# A nanobody against a DUF1905 domain-containing protein

A phenylalanine on a loop of the target, a DUF1905 domain-containing protein from Alphaproteobacteria, distinguished this site: the starting nanobody surrounded its ring with framework residues and all three binding loops (CDRs).

Target sequence: MTGTYRFASTIWRYPGEAAWRFVTLPEPISREIQLFHPRRAGFGSVKVTAAIGGSEWRTSLFPDKKTGRYLLPIKADVRKKEHLEDGAELEVSLVVPCD

Starting nanobody: QVQLQESGGGLVQAGGSLRLSCAASGNIRSILMTGWYRQAPGKERELVASILLPGITNYADSVKGRFTISRDNAKNTVYLQMNSLKPEDTAVYYCAAELYYRDSSGNEIFSDDTYWGQGTQVTVSS

Folding the sequences together gives this model.
Amino acid sequence: MTGTYRFASTIWRYPGEAAWRFVTLPEPISREIQLFHPRRAGFGSVKVTAAIGGSEWRTSLFPDKKTGRYLLPIKADVRKKEHLEDGAELEVSLVVPCD
Amino acid sequence: QVQLQESGGGLVQAGGSLRLSCAASGNIRSILMTGWYRQAPGKERELVASILLPGITNYADSVKGRFTISRDNAKNTVYLQMNSLKPEDTAVYYCAAELYYRDSSGNEIFSDDTYWGQGTQVTVSS
């Protein structure tokens, strides 16, 4: 069953040389994705299509079981196009494909 | 290509501790996630623990509170500290890594491939 989710969150920078940027999914949305999307690959990542503003791209959610919430990486091209700076509030849409 | 080498396995009494190491070599800048799987005879391989970034770690419910995964970036080595070992922890433990690369624009491109070590035996006697 394909899931579609919308939420507001804040982009944040993971400290360090690689300078990853993430959005943390709300816990209720993370729980729904866990329940309705069986994880199959590797270390529990979930393939999704993400959309912010006018940008849409394929990526993966990474689990953080300490918080019960998924992390969504925001790639450099999307950050540039959508003018997303660290600490920015944004609306995210996700499509999680069935099986 | 990335090569993973496990060490630290062995025989230990129930209640004891072991520390597994996974040394990475080769194209190590491409490592996204590292973790540990285990496989007991006649059973399916199961995820034990993984680390994406320091502070972002995941554990199987069966080992939570007893096992700790950590990374030493200076040595390109990931550790699994195993405490309060039980006979049901007996298995071959495999280090595994998932890779990525950055393109010329700085975008992360995730690989579907998983690289595996050769495995190290852990035996917990009662």

That residue was target F43. Nearby, target Y14, W20, F22 and F62 formed a broad aromatic surface. Numbering runs sequentially along each chain, without an antibody scheme. All structures and binding effects described here were computed, and none was observed in an experiment. Each step mutated the working design, meaning the best design up to that point.

## CDR2 and the aromatic surface

Step 1 was P54I, at a CDR2 proline that lay against target Y14 and made a backbone hydrogen bond to it. Relative to the starting design, P54I was predicted to bind better. The isoleucine gave up that bond but reached target F22 as well as Y14, while binder Y59 gained a backbone bond to target K65. A branched hydrocarbon probably covered the rings more fully. P54I entered the working design.

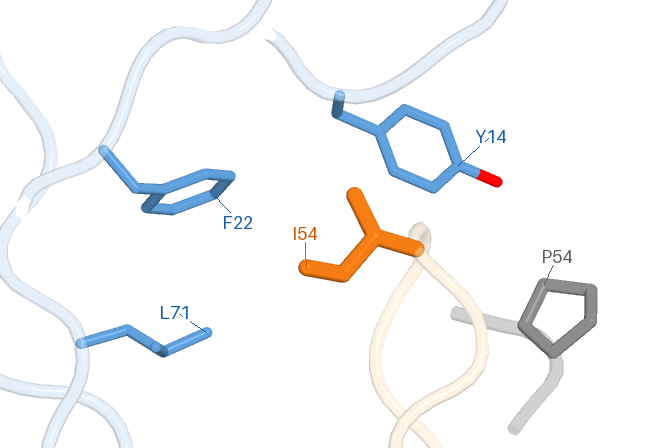
P54I beside target Y14, F22 and L71, with the old binder laid onto the new pose, the old side chain gray, the new one orange and the target blue. Here and below, any dashes link polar atoms that lie close in one sampled model; a bond that most other predictions lack is treated as absent in the text.

Step 2, M33T/I56V/E108H, changed a methionine touching target F43 and F62, an isoleucine on target D64 and L71, and a glutamate on target W20. Introduced into the working design, the set produced no net change in predicted binding and was dropped. T33 lost target F62 and V56 lost target L71, while H108 stayed on W20 and bonded to the backbone of target A18. Gains and losses may have cancelled.

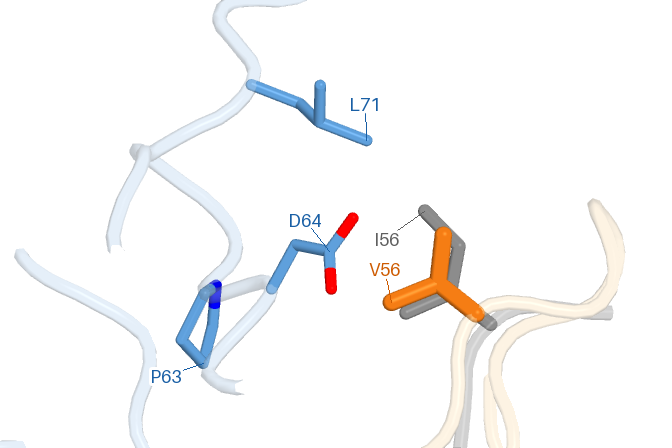
I56V with target P63, D64 and L71.

In step 3, L53Y/I56P/F110M replaced the leucine on target W20, the isoleucine on target D64 and L71, and a CDR3 phenylalanine set among target W20, S60, F62 and P73. The variant showed a large loss of predicted affinity. The nanobody shifted, and although Y53 spread along the target loop from Y14 to W20, M110 merely grazed target R58. Vacating the phenylalanine's site was a plausible cause, though no mutation was isolated.

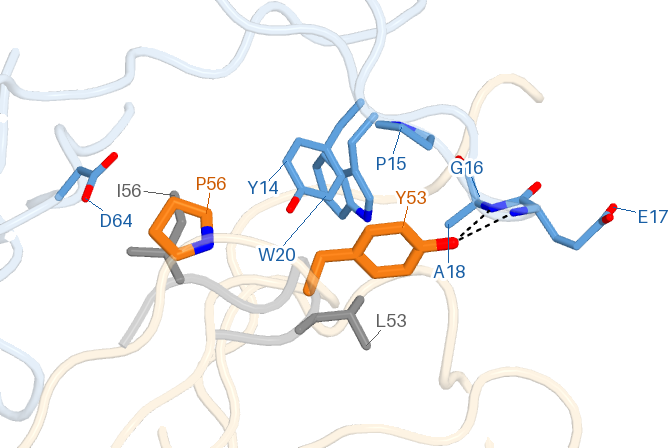
L53Y/I56P with target Y14, E17, A18, W20 and D64.

Step 4, L52Y, altered a CDR2 leucine resting on target F62. Relative to the working design, it was predicted to bind far worse. The tyrosine touched both F62 and target P63, but binder M33 lost F62 and binder Y59 lost its bond to target K65. The larger ring probably crowded a space that leucine already filled.

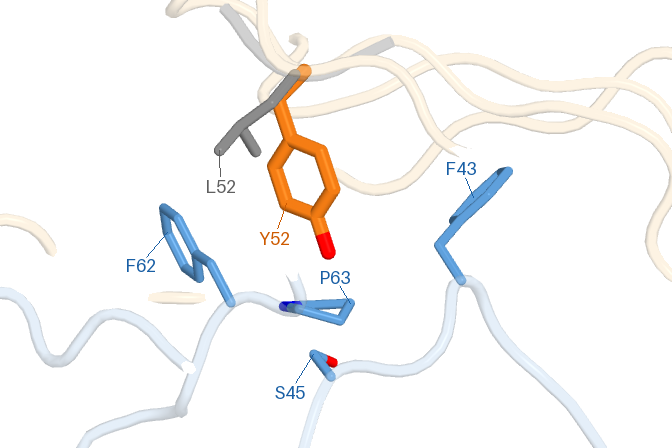
L52Y among target F43, S45, F62 and P63.

Step 5, I56T/T114I, changed the isoleucine on target D64 and L71 and a CDR3 threonine with no lasting contact. In the working design, the pair produced a large loss in modelled binding. I114 reached target G42, but T56 lost L71, and binder N58 lost its bonds to the backbone of target P63 and K65. Valine had also given up L71 in step 2, so threonine's polarity or the loosening of N58 may have mattered more.

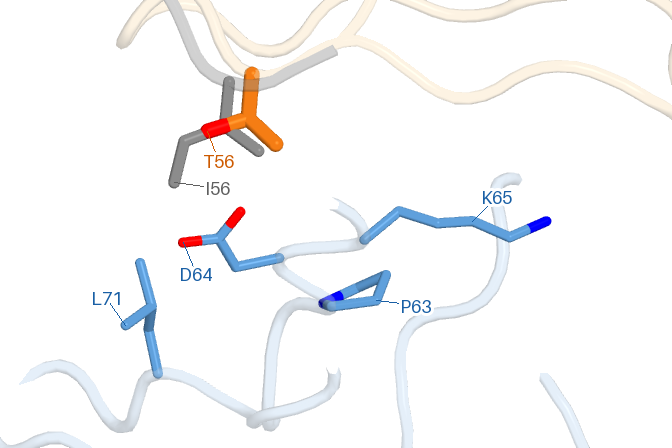
I56T with target P63, D64, K65 and L71.

## Around target W20

Step 6 was Y100M, at a CDR3 tyrosine lying against target W20. Predicted affinity fell steeply. The variant could not be placed reliably on the target, so its contacts were unknown. Because the mutation came alone, it suggested that a flexible chain could not stand in for a flat ring against the tryptophan.

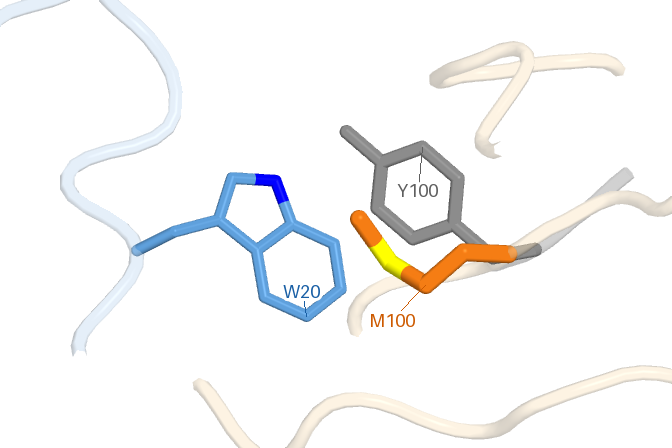
Y100M beside target W20.

Step 7, L53K/I54L, changed the leucine on target W20 and the isoleucine on target Y14 and F22. Compared with the working design, the pair was expected to bind far worse. L54 touched all of those rings and restored the backbone bond to Y14, whereas K53 found no stable partner. Trading a hydrophobic contact for an unpaired charge seemed the likelier cost.

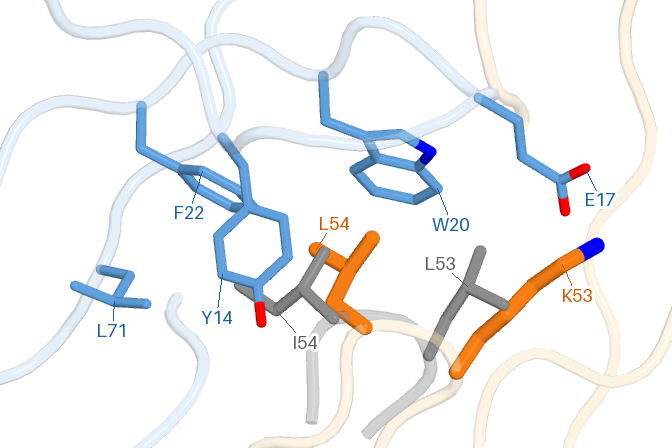
L53K/I54L with target Y14, E17, W20, F22 and L71.

Step 8 was L32R/N58F/F110H. Binder L32 and F110 had both leaned on target W20 and F62, and N58 had bonded to the backbone of target P63 and K65. Together the mutations produced a large loss in predicted binding. No dependable model of the complex emerged. Polar groups on the aromatic surface and the removal of the asparagine's amide could each have contributed.

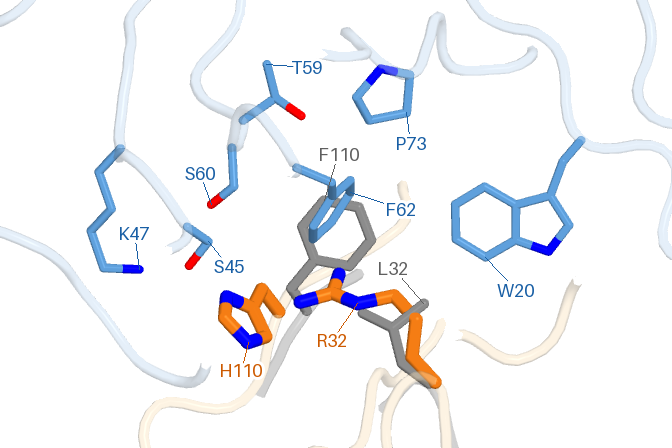
L32R/F110H, laid onto the earlier design's pose, with target W20, K47, S60, F62 and P73.

## CDR3 and the polar edges

Step 9, N107L, replaced an asparagine that touched target K75 and hydrogen-bonded to the backbone of target A76 and D77 and to the D77 side chain. The variant suffered a large drop in computed affinity. Leucine kept only the K75 contact, and binder R102 lost its bond to target A18. The amide had probably anchored CDR3 at the start of the target helix, which a hydrocarbon could not do.

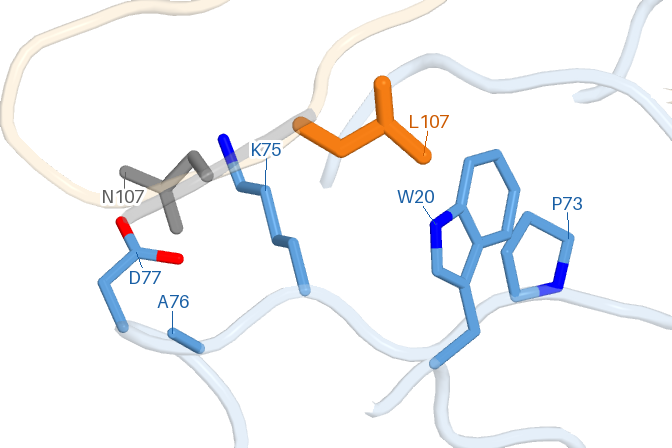
N107L with target W20, P73, K75, A76 and D77.

Step 10, S105R/E108H, changed a serine whose backbone bonded to target K80 and the glutamate on target W20. Relative to the working design, the pair was predicted to bind better. R105 formed a salt bridge with target D77, H108 again combined W20 contact with a bond to the backbone of target A18, and binder R102 moved its bond from A18 to target E17. Either new side chain may have helped, and both were carried forward.

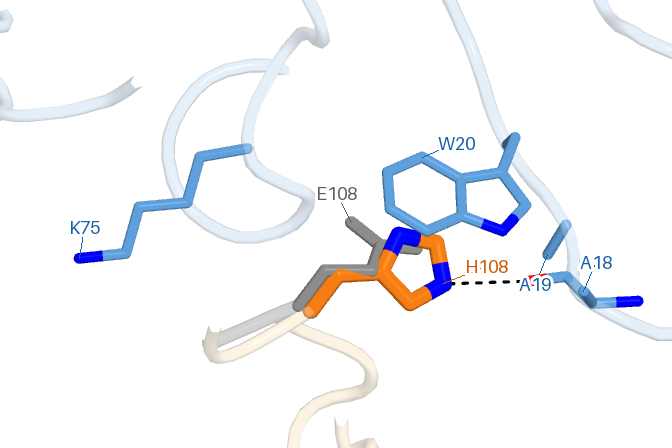
E108H with target A18, A19, W20 and K75.

Step 11, N58K/Y100N, replaced the asparagine bonded to target P63 and K65 and the tyrosine on target W20. Introduced into the working design, it produced a large loss in modelled binding. As with Y100M, the placement on the target was uncertain. Losing the ring may have been enough, though a lysine near target K65 could have added repulsion.

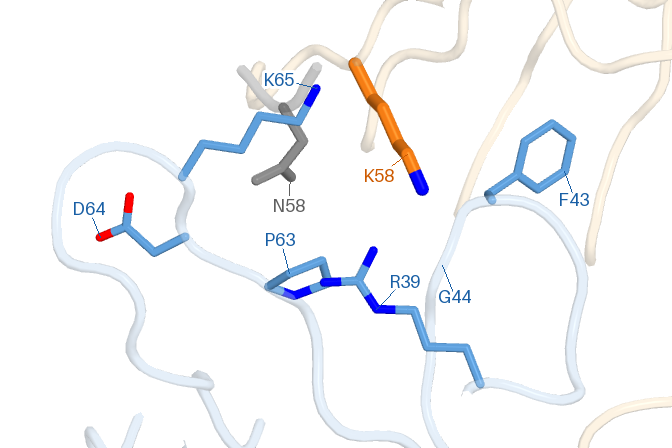
N58K with target R39, F43, P63, D64 and K65.

## Target F43, F62 and the K65 loop

Step 12, M33I/L53V/T114I, changed the methionine on target F43 and F62, the leucine on target W20, and the unengaged CDR3 threonine. The variant gained predicted affinity and became the working design. I33 and V53 kept the same partners, I114 only brushed target G42, and binder I54 gained a backbone bond to target Y14. Stiffer, β-branched side chains may have fitted more neatly, but the credit could not be divided. The result also made I56T the stronger suspect in step 5.

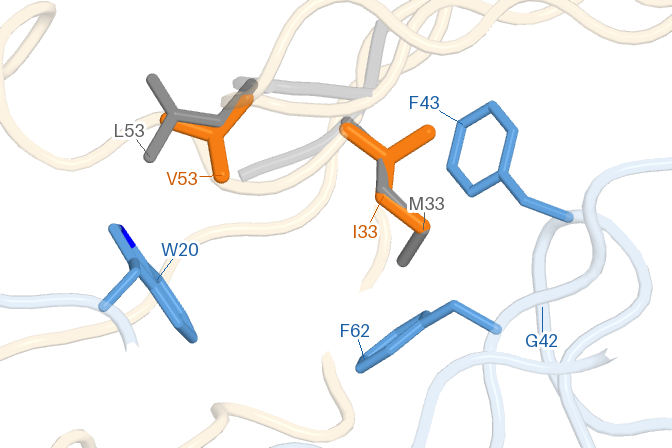
M33I/L53V with target W20, G42, F43 and F62.

Step 13 was Y59I, at a tyrosine whose backbone bonded to target K65. Relative to the working design, it was predicted to bind about the same, and the tyrosine stayed. I59 kept the bond, and binder T57 gained one to target K66. A contact made through the main chain probably depended little on the side chain.

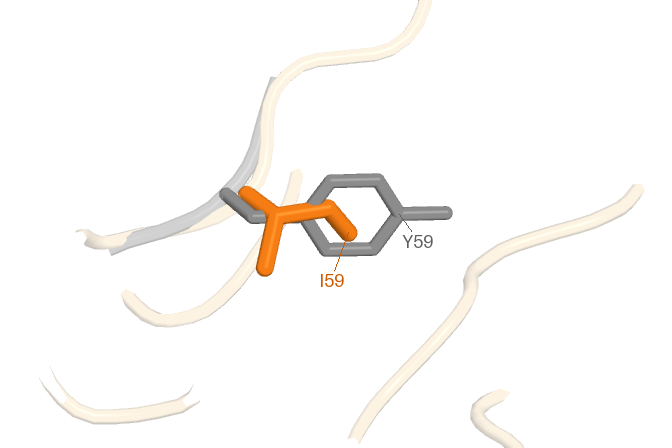
Y59I, with no target residue near enough to be drawn.

Step 14, L52Y/N58D/R105K, altered the leucine on target F62, the asparagine on target P63 and K65, and the arginine paired with target D77. These mutations produced a large loss in predicted binding. D58 formed salt bridges with target R39 and K65 but lost the backbone bonds, and K105 let go of D77. With Y52 present, binder residue 33 again lost F62. The new charge pairs apparently could not offset these changes, and L52Y had already been costly alone.

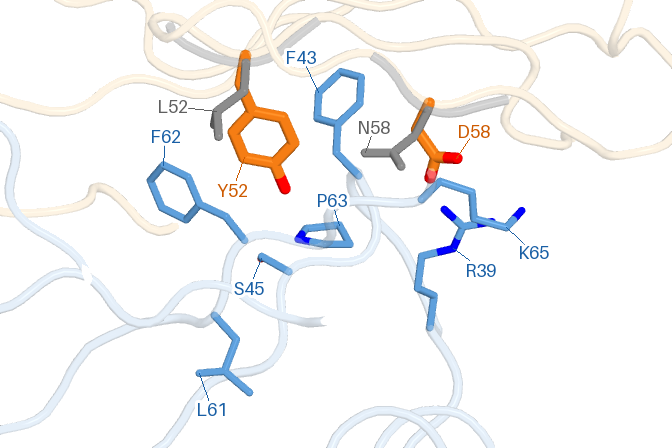
L52Y/N58D with target R39, F43, F62, P63 and K65.

Step 15, I54A/Y59D/Y100H, changed the isoleucine now spanning target Y14, W20 and F22, the tyrosine bonded to target K65, and the tyrosine on W20. Computed affinity dropped sharply. A54 no longer reached W20, although D59 and H100 kept their positions' contacts, and binder R102 lost its bond to target E17. Thinner coverage of the tryptophan was one possible reason.

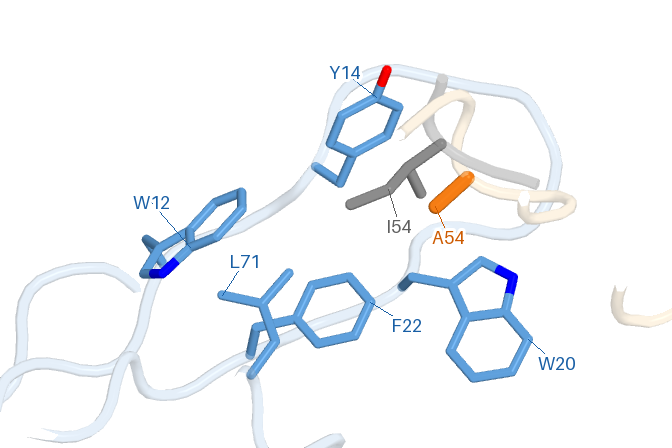
I54A with target W12, Y14, W20, F22 and L71.

Step 16, A96T/G106W, replaced an alanine against target F43 and a glycine skimming target A76. Relative to the working design, the pair was predicted to bind worse and was not kept. T96 scarcely met F43, W106 found nothing new, and binder R102 lost its bond to target E17. Threonine may have fitted poorly beside the ring, or CDR3 may have needed glycine's flexibility.

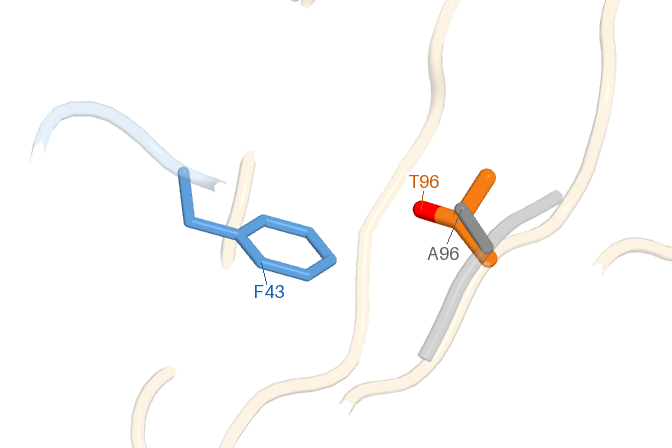
A96T beside target F43.

## The whole interface

The best design came from step 12 and carried M33I/L53V/P54I/S105R/E108H/T114I. It was predicted to bind far better than the start, and its interface was modelled with confidence.

Final nanobody: QVQLQESGGGLVQAGGSLRLSCAASGNIRSILITGWYRQAPGKERELVASILVIGITNYADSVKGRFTISRDNAKNTVYLQMNSLKPEDTAVYYCAAELYYRDSRGNHIFSDDIYWGQGTQVTVSS

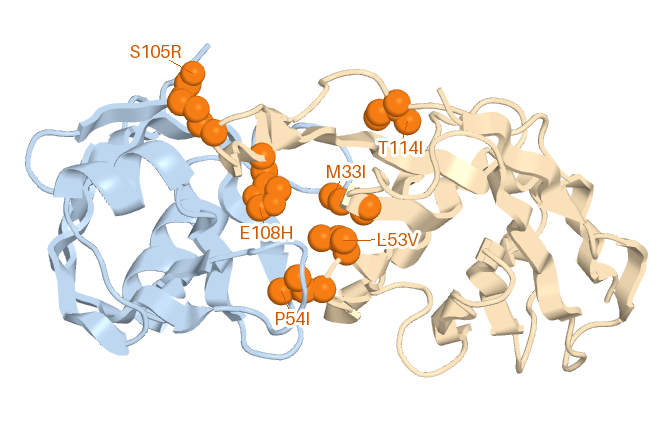
The final complex, with the target pale blue, the binder pale orange and the side chains that differ from the start as orange spheres.

The predictions favored close hydrophobic cover for the target's rings. Binder I33, Y37, L47, S50, A96 and E98 enclosed target F43, while binder L32 and F110 bridged target W20 and F62. Single mutations gave the clearest evidence, supporting isoleucine at binder position 54, leucine at 52 and tyrosine at 100. Combined mutations pointed less firmly to aliphatic side chains at 33, 53 and 56 and phenylalanine at 110.

At the edges, the models favored asparagines at binder positions 58 and 107 to bond with the target backbone, along with the pairing of R105 near target D77 and H108 near target A18. Binder position 59 tolerated isoleucine. The predictions argued against a bulky ring at 52, charge on the aromatic surface, and replacing Y100 or either asparagine, even in variants that offered new contacts.